A binder at this site has to cover exposed hydrophobic side chains while accommodating the arginines and open backbone groups around them, on a surface made of loop, strand and helix. The target is a putative pre-16S rRNA nuclease from a candidate division Zixibacteria bacterium. All structures and binding effects described here are computed, and none is measured.

Target sequence: MLTVLMLHMANGLRIYLRMRIMAIDFGTKKIGLAFTDPTLSFVSRTLTLRVKSEKEAAQKAVEFVSSEDVHKIILGYPLNDDGTKSEMTHRVEDFRKRLEQLVDIEIEYSDERYTSEEAEKYLHQMGKSIKGNKNRIDAISAALILNDYLGEQRR

Starting antibody Fv: VH: EVQLLESGGGLVQPGGSLRLSCAASGFTFFDLLDSWVRQAPGKGLEWVSAIIVLGGYTYYADSVKGRFTISRDNSKNTLYLQMNSLRAEDTAVYYCVKLYGKLDEILGDYEESWGRGTTVTVSS VL: QSVLTQPPSVSEAPGQRVTIACSGSSSNIEGGFVSWYQQLPGKAPTLLIYYNDERASGVSDRFSGSKSGTSASLAISGLQSEDEADYYCAARVNKSPYTVFGGGTKVTVL

The predicted pose of the binder on its target:
């Protein structure tokens, strides 16, 4: 995994336009990442990373900030349906603190209460089983977070 | 790896309608953006319309806005262009263009594929 | 829509180098990314260059792209008869999937 990321770091060091936005769907064992294209037009890349800890999750996410020329992070904010905080909300808040210790770029929360349900709906519409594609849920959820942010900016 | 095949072109009178289809085959990890680009005889390329696959946001060139409608059937992985109120200046080869991710577990950029095109002729 | 400006034609002897200029504006080329397409006679366009200077898969290193300010350039070195084609620059308008194209440049191999 790190070897593949280092190959992309070499490509990401080309400095023509350093304006990508990265979304994070945080989880304790996996994180979903999504990136805009350099013109901020649409979601152009997604991936899922396995992590052993919140510390490792933050370290890996920050490696992408440098290699993908990211200037802003959109962090999913998993409130309960009634708008109150959950245990995962508090873990995301702790994760944000770790990110802030490692990077000096803007971090903004985005509501993600329904993104997993939408990700499953997308897979179903594409004729793909949820059971065989669980690793894609996190990546698609991150893409939904980012796509909603981009939609708000286009207004 | 992804193959695109347009269909639905033909000869139509001004004011008529056609529906173009673009069938995609081959593996994609994540479909990003589908577009229609046209080329009038002896002329250059002109962007017509695009749809962002996740979320379904649609975009149109001013020359076709209100007359053309882009859509997708996700279950068939097929892109459509409904063309109404056709004019002589809509005469062109219409190309389907797909931007997609083909890698599952490694970070990669998107790929771009073009179809062979389908010809629309608007003539009395 | 913004129209990118290309010379209508360029020509050169086999083995030589040609460059194709593409002029735009701050709202397309300078603020965005440039792509280049090759269209062989009677064929659909194919992507040569994206992100200003990245070659598409399978594209010869004889093709190179560059960008400076509101202008972009495609260079073809070691010109061969099979390079006779129309070449289009394109740029995505900022924060939109809307694409503007240049008028095309016909390359002739003398």

Numbering is sequential along each chain. Binder residues are always marked heavy or light, and unmarked residues belong to the target. At the start, heavy Leu33, heavy Ile52, heavy Leu99, heavy Tyr110 and light Arg92 gather around the target's loop residue Phe42. CDR-H1 and CDR-H2 reach the helices, while CDR-H3 meets the strand at Arg45.

## Variant 1

Heavy E105T/D109W, both in CDR-H3, is expected to hurt. Heavy Asp109 forms a salt bridge with Arg45, whereas heavy Glu105 only grazes Asn135. Losing the charge pair is a plausible cost, but the variant cannot be placed reliably on the target.

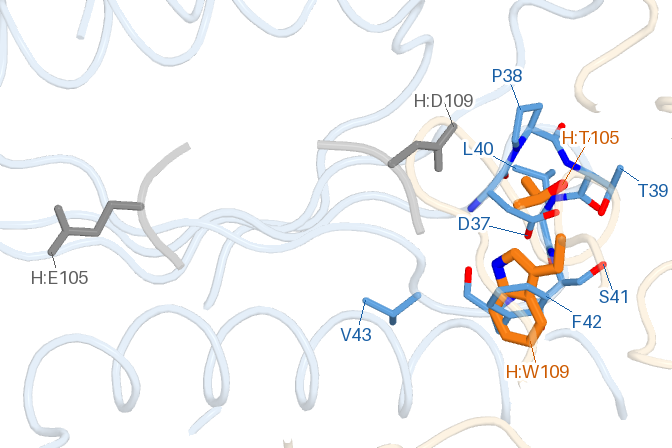
Heavy E105T/D109W is laid onto the earlier pose beside target Asp37 through Val43, with old side chains gray, new ones orange and target residues blue. In every panel, a dashed line is a polar contact in that particular model; some don't hold up in repeat predictions, and the text doesn't count them.

## Variant 2

With heavy D31S/D109Y, the modelled interaction gets weaker. Heavy Asp31 in CDR-H1 has only marginal contact with Tyr122 and Met126. The new geometry is uncertain, but two setbacks now share an aromatic replacement of heavy Asp109, suggesting that the small acid matters.

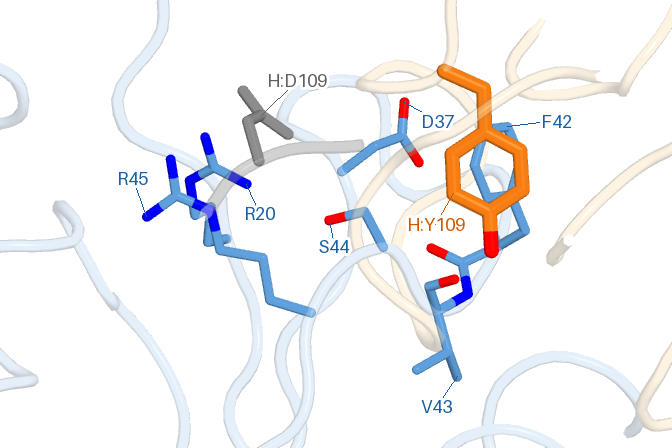
Heavy D109Y is laid onto the earlier pose near target Arg20, Ser44 and Arg45.

## Variant 3

Light R92S/P97W, in CDR-L3, leaves predicted binding about the same. Light Arg92 rests against Phe42, and light Pro97 brushes Ser41. Without a dependable pose, it is unclear whether the mutations are each harmless or offset one another.

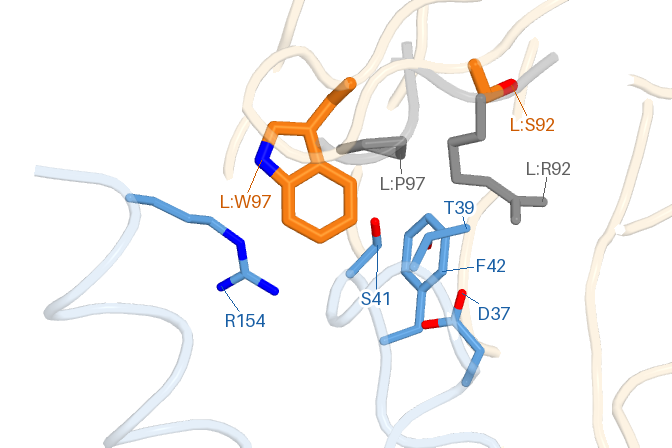
Light R92S/P97W is shown with target Thr39, Ser41 and Phe42.

## Variant 4

In CDR-H1, heavy F30T/D31V makes no appreciable difference to the prediction. Heavy Phe30 lies against Thr46, Ile140 and Ala143, so the tolerance of threonine hints that its ring is dispensable. The neighbouring valine could be compensating, however, and the new contacts are unresolved.

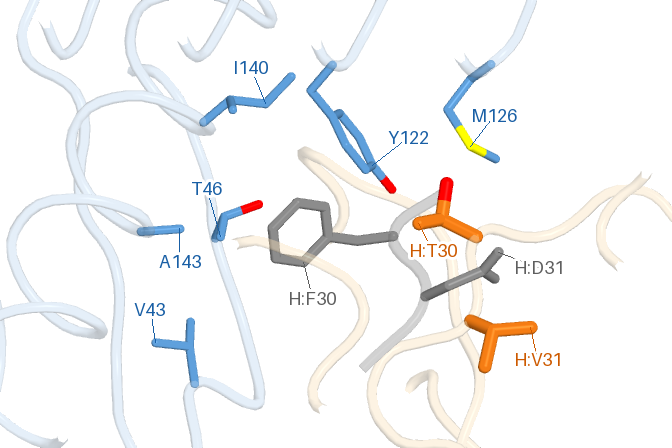
Heavy F30T/D31V is shown with target Thr46, Tyr122, Ile140 and Ala143.

## Variant 5

The modelled interaction weakens with light Y51E/D53E in CDR-L2. Light Tyr51 covers Pro38, while light Asp53 has no consistent partner. Aromatic rings suit proline better than carboxylates do, which may explain the loss, though no trustworthy pose confirms it.

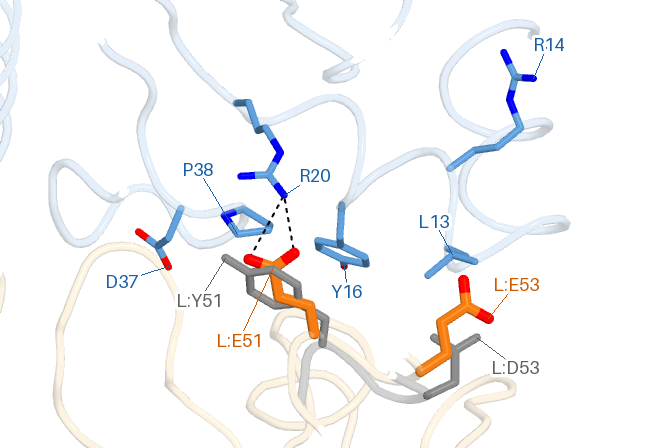
Light Y51E/D53E appears near target Tyr16, Asp37 and Pro38.

## Variant 6

Heavy D31N/G108F is expected to be roughly neutral. Heavy Asp31 is peripheral, and heavy Gly108 in CDR-H3 hydrogen-bonds to Arg45 through its backbone. Phenylalanine could in principle do likewise, but its placement is uncertain. The starting design remains the running best.

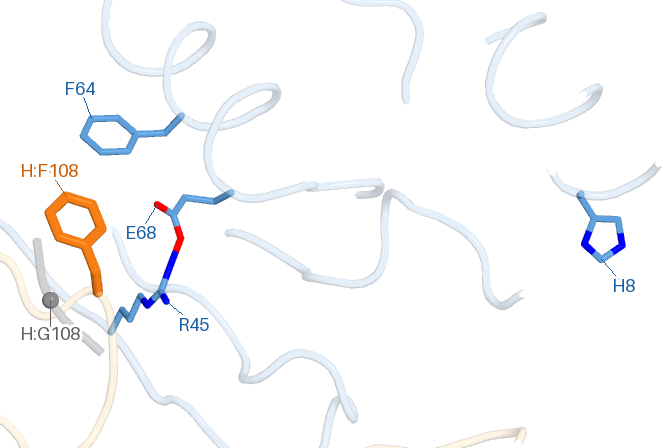
Heavy G108F is shown with target Arg45, Phe64 and Glu68.

## Variant 7

Heavy G108Q with light E54W is expected to help, and becomes the running best. Heavy Gln108 keeps the backbone bond to Arg45, and light position 54 in CDR-L2 has no lasting contact before or after. Elsewhere, heavy Phe30 gains Tyr122, heavy Asp104 loses its salt bridge to Arg136, and heavy Leu107 leaves Phe35 and Arg45. These contacts do not explain the gain, and neither mutation can be credited alone.

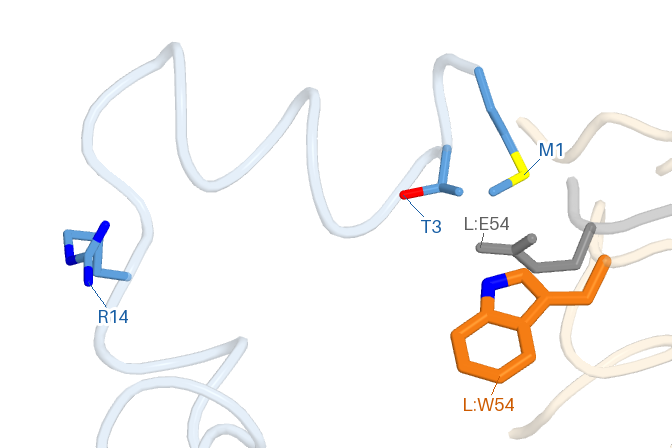
Light E54W is shown with target Met1, Thr3 and Arg14.

## Variant 8

Predicted binding holds level with heavy D104Q/I106E in CDR-H3, and the pair is not kept. In the running best, heavy Asp104 bonds to the Thr48 backbone, while heavy Ile106 bonds through its backbone to Arg45 and nestles against Leu47 and Phe64. Neither replacement holds a steady contact, so this stretch may contribute little.

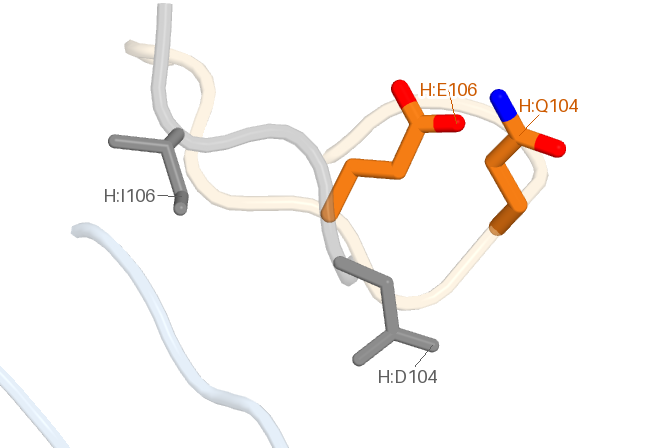
Heavy D104Q/I106E is shown with the old binder laid onto the new pose and no target residue close enough to draw.

## Variant 9

Heavy I52Y/I106E is expected to hurt. Heavy Ile52 in CDR-H2 sits against Phe42. Since heavy I106E is tolerated in the previous pairing, suspicion falls on the tyrosine, which may crowd the space around Phe42. No reliable structure is available to check this.

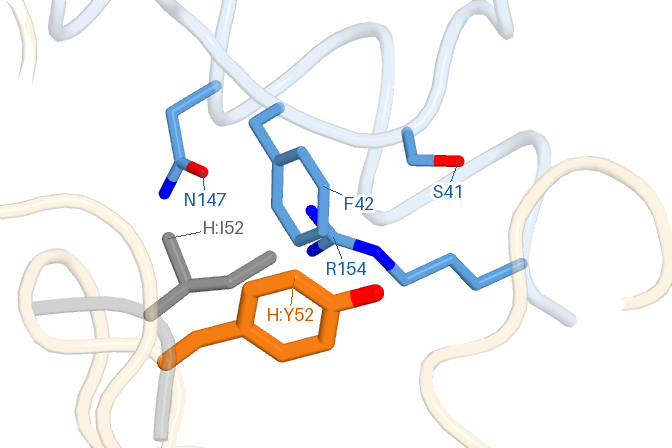
Heavy I52Y appears with target Ser41, Phe42, Asn147 and Arg154.

## Variant 10

The modelled interaction gets much weaker with heavy Y57T/Y59R/E105P. In CDR-H2, heavy Tyr59 both hydrogen-bonds to Arg154 and lies against it. Heavy Tyr57 only skims that helix, as heavy Glu105 does Arg45. The new pose is uncertain, but putting a positive charge where the tyrosine meets Arg154 is a likely cause.

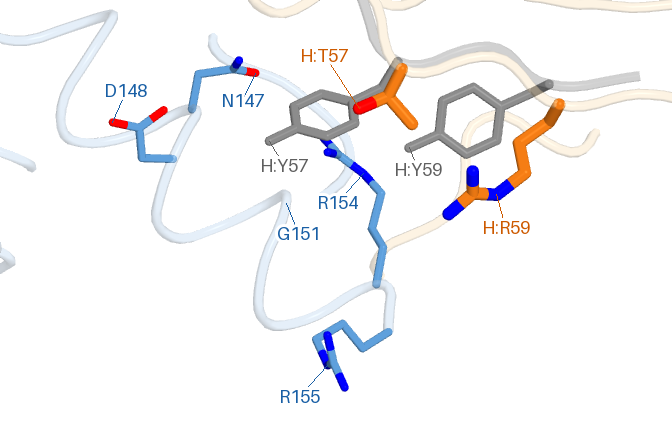
Heavy Y57T/Y59R is shown beside target Asp148, Arg154 and Arg155.

## Variant 11

Heavy Y57E with light K95G has little predicted effect and is not carried forward. Heavy Glu57 gains a salt bridge to Arg154, and light Tyr51 picks up Thr39. In CDR-L3, light Lys95 had a backbone bond to Thr39 and packing with Leu40, whereas the glycine merely brushes Arg154. Gains and losses may cancel.

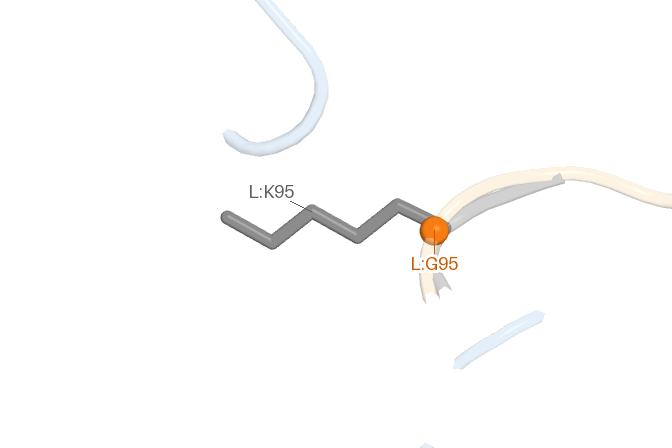
Light K95G is shown with the old binder laid onto the new pose and no target residue within drawing range.

## Variant 12

Heavy F30I is expected to help greatly, giving a new running best. The phenylalanine touched Thr46, Tyr122 and Ala143; isoleucine keeps Thr46 and meets Ala139 and Ile140 instead. The pose shifts, and although heavy Leu54 loses Ala143, more of CDR-H1 engages. The heavy Thr28 backbone bonds to Arg136, heavy Phe29 reaches Ala139, and heavy Asp31 hydrogen-bonds to Tyr122.

Here the credit belongs to one mutation. A compact, branched hydrophobe probably fits between strand and helix better than a ring, letting its neighbours settle. Threonine, tried earlier in a pair, is also branched but smaller and polar.

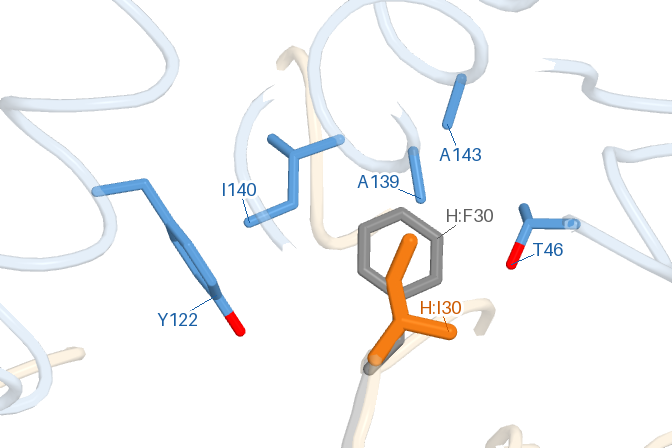
Heavy F30I is shown among target Thr46, Tyr122, Ala139, Ile140 and Ala143.

## Variant 13

Adding heavy E105P and light R92F strengthens the modelled interaction, and both are kept. Light Phe92 retains the arginine's contact with Phe42 and adds Ser41. Heavy position 105 only grazes Leu47 either way, while heavy Asp104 loses a backbone bond to Thr48. An uncharged ring beside Phe42 is the more apparent advantage, though proline could also contribute by stiffening CDR-H3.

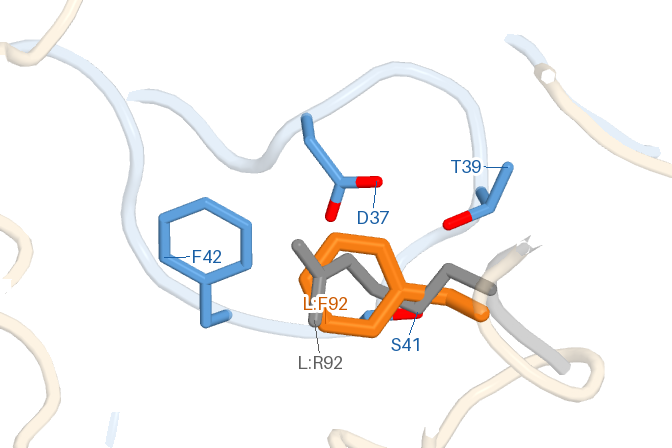
Light R92F appears with target Asp37, Thr39, Ser41 and Phe42.

## Variant 14

Heavy F29Y/L32F with light N94F is expected to help, and all three join the running best. In CDR-H1, heavy Leu32 reached Val43 and Ser44, but phenylalanine spans Phe42 through Thr46. Heavy Tyr29 stays against Arg136 and adds a backbone bond to it, giving up Ala139. In CDR-L3, light Phe94 turns a glancing contact with Thr39 into packing against Arg18, Thr39 and Leu40, and the light Val93 backbone gains a bond to Ser41. Broader coverage of loop and strand probably accounts for the gain, with each mutation's share unknown.

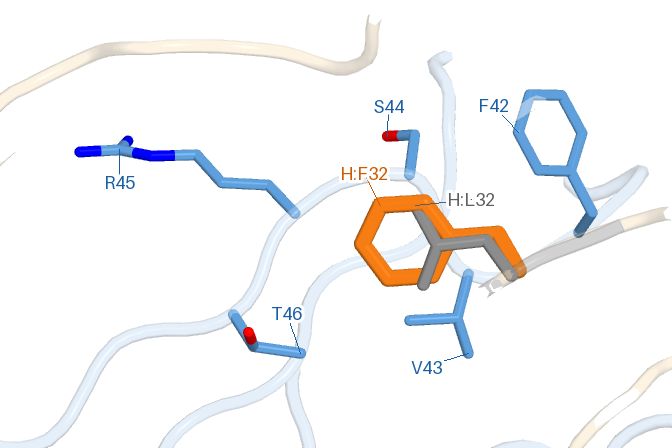
Heavy L32F is shown along target Phe42 through Thr46.

## Variant 15

Heavy Y57F/Y110D with light G32T is expected to hurt badly. Heavy Tyr110 in CDR-H3 lies against Phe42 and Ser44, which aspartate scarcely reaches. Heavy Tyr57 by now bonds to Asp148 and rests on it and Gly151; phenylalanine keeps only faint contacts. Light Thr32 in CDR-L1 sits more closely on Thr39, and the heavy Thr28 backbone gains a bond to Lys128. Replacing a ring with a charge beside Phe42 seems the likeliest cost.

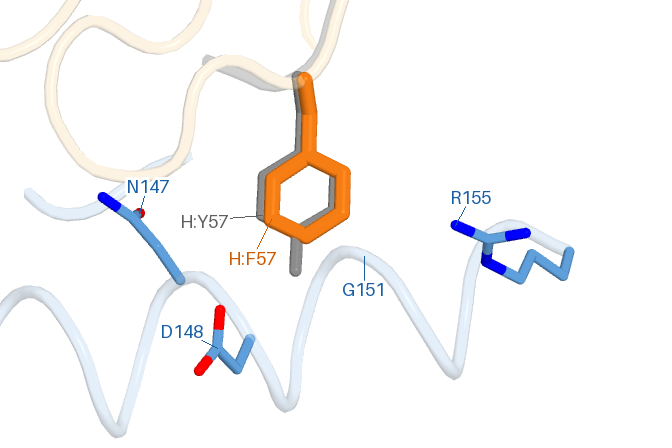
Heavy Y57F is shown with target Asn147, Asp148, Gly151 and Arg155.

## Variant 16

The prediction is essentially unchanged by heavy Y57E with light W54Q, and neither is kept. Heavy Glu57 trades the tyrosine's contacts at Asp148 and Gly151 for a salt bridge to Arg155, possibly an even exchange. Light position 54 still has no regular partner.

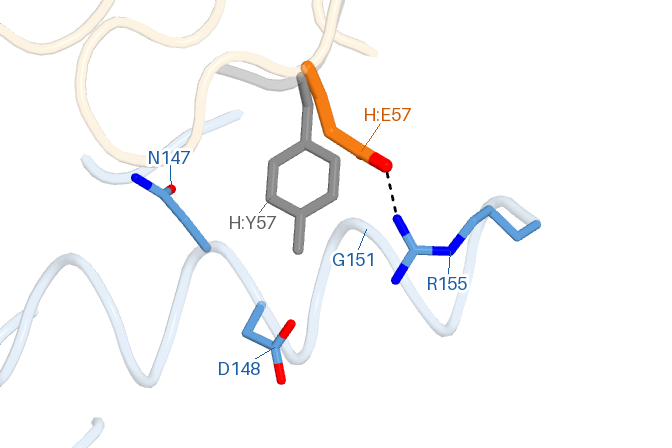
Heavy Y57E appears beside target Asp148, Gly151 and Arg155.

## Variant 17

Heavy Y57N with light S96T is expected neither to help nor to hurt, so the running best stands. Light Thr96 in CDR-L3 preserves the backbone bond to Ser41. Heavy Asn57 loses the Asp148 bond and only skims Asn147 and Gly151, suggesting that the tyrosine's contacts are dispensable.

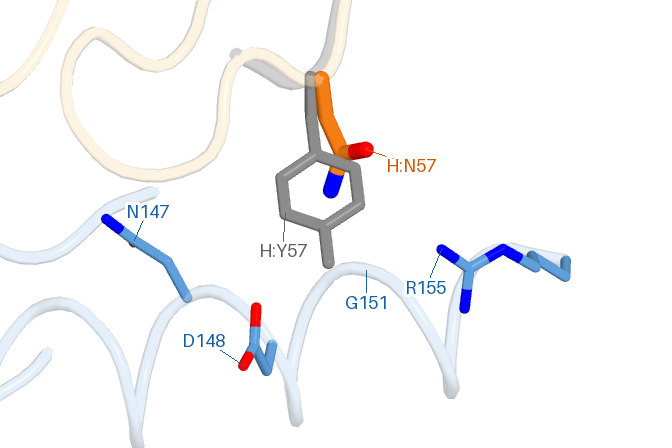
Heavy Y57N is shown near target Asn147, Asp148 and Gly151.

## What the predictions favor

The overall best is variant 14, predicted to bind far better than the start. It carries heavy F29Y/F30I/L32F/E105P/G108Q and light E54W/R92F/N94F.

Final sequence: VH: EVQLLESGGGLVQPGGSLRLSCAASGFTYIDFLDSWVRQAPGKGLEWVSAIIVLGGYTYYADSVKGRFTISRDNSKNTLYLQMNSLRAEDTAVYYCVKLYGKLDPILQDYEESWGRGTTVTVSS VL: QSVLTQPPSVSEAPGQRVTIACSGSSSNIEGGFVSWYQQLPGKAPTLLIYYNDWRASGVSDRFSGSKSGTSASLAISGLQSEDEADYYCAAFVFKSPYTVFGGGTKVTVL

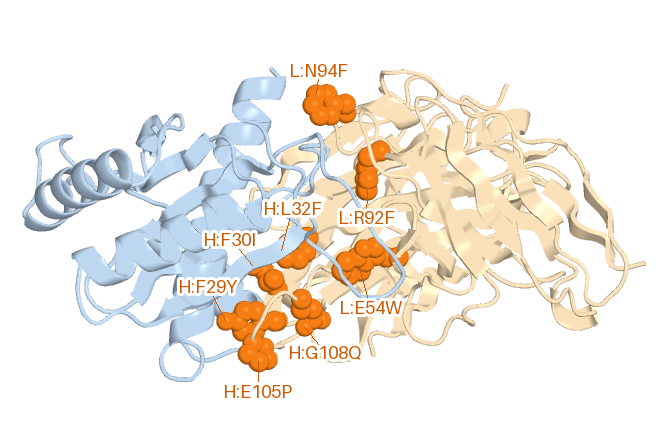
The final complex is shown with the target pale blue, the binder pale orange and side chains that differ from the start as orange spheres.

The predictions favor a hydrophobic, largely aromatic enclosure for Phe42, built from heavy Phe32, heavy Leu33, heavy Leu99, heavy Tyr110 and light Phe92, with light Phe94 covering the adjoining loop. Backbone bonds from CDR-L3 to Thr39 and Ser41 supply the polar complement. Against Ile140, they favor isoleucine over phenylalanine at heavy position 30, the only preference isolated by a single mutation.

On the less direct evidence of combined mutations, they favor keeping heavy Tyr59 against Arg154, light Tyr51 against Pro38 and heavy Asp109 at the strand, where it ends up bonded to Ser44. Heavy position 57 and light position 54 appear permissive. The changes to avoid are aromatics at heavy position 109, tyrosine at heavy position 52, a positive charge at heavy position 59, and acids in place of the rings that cover Phe42 and Pro38.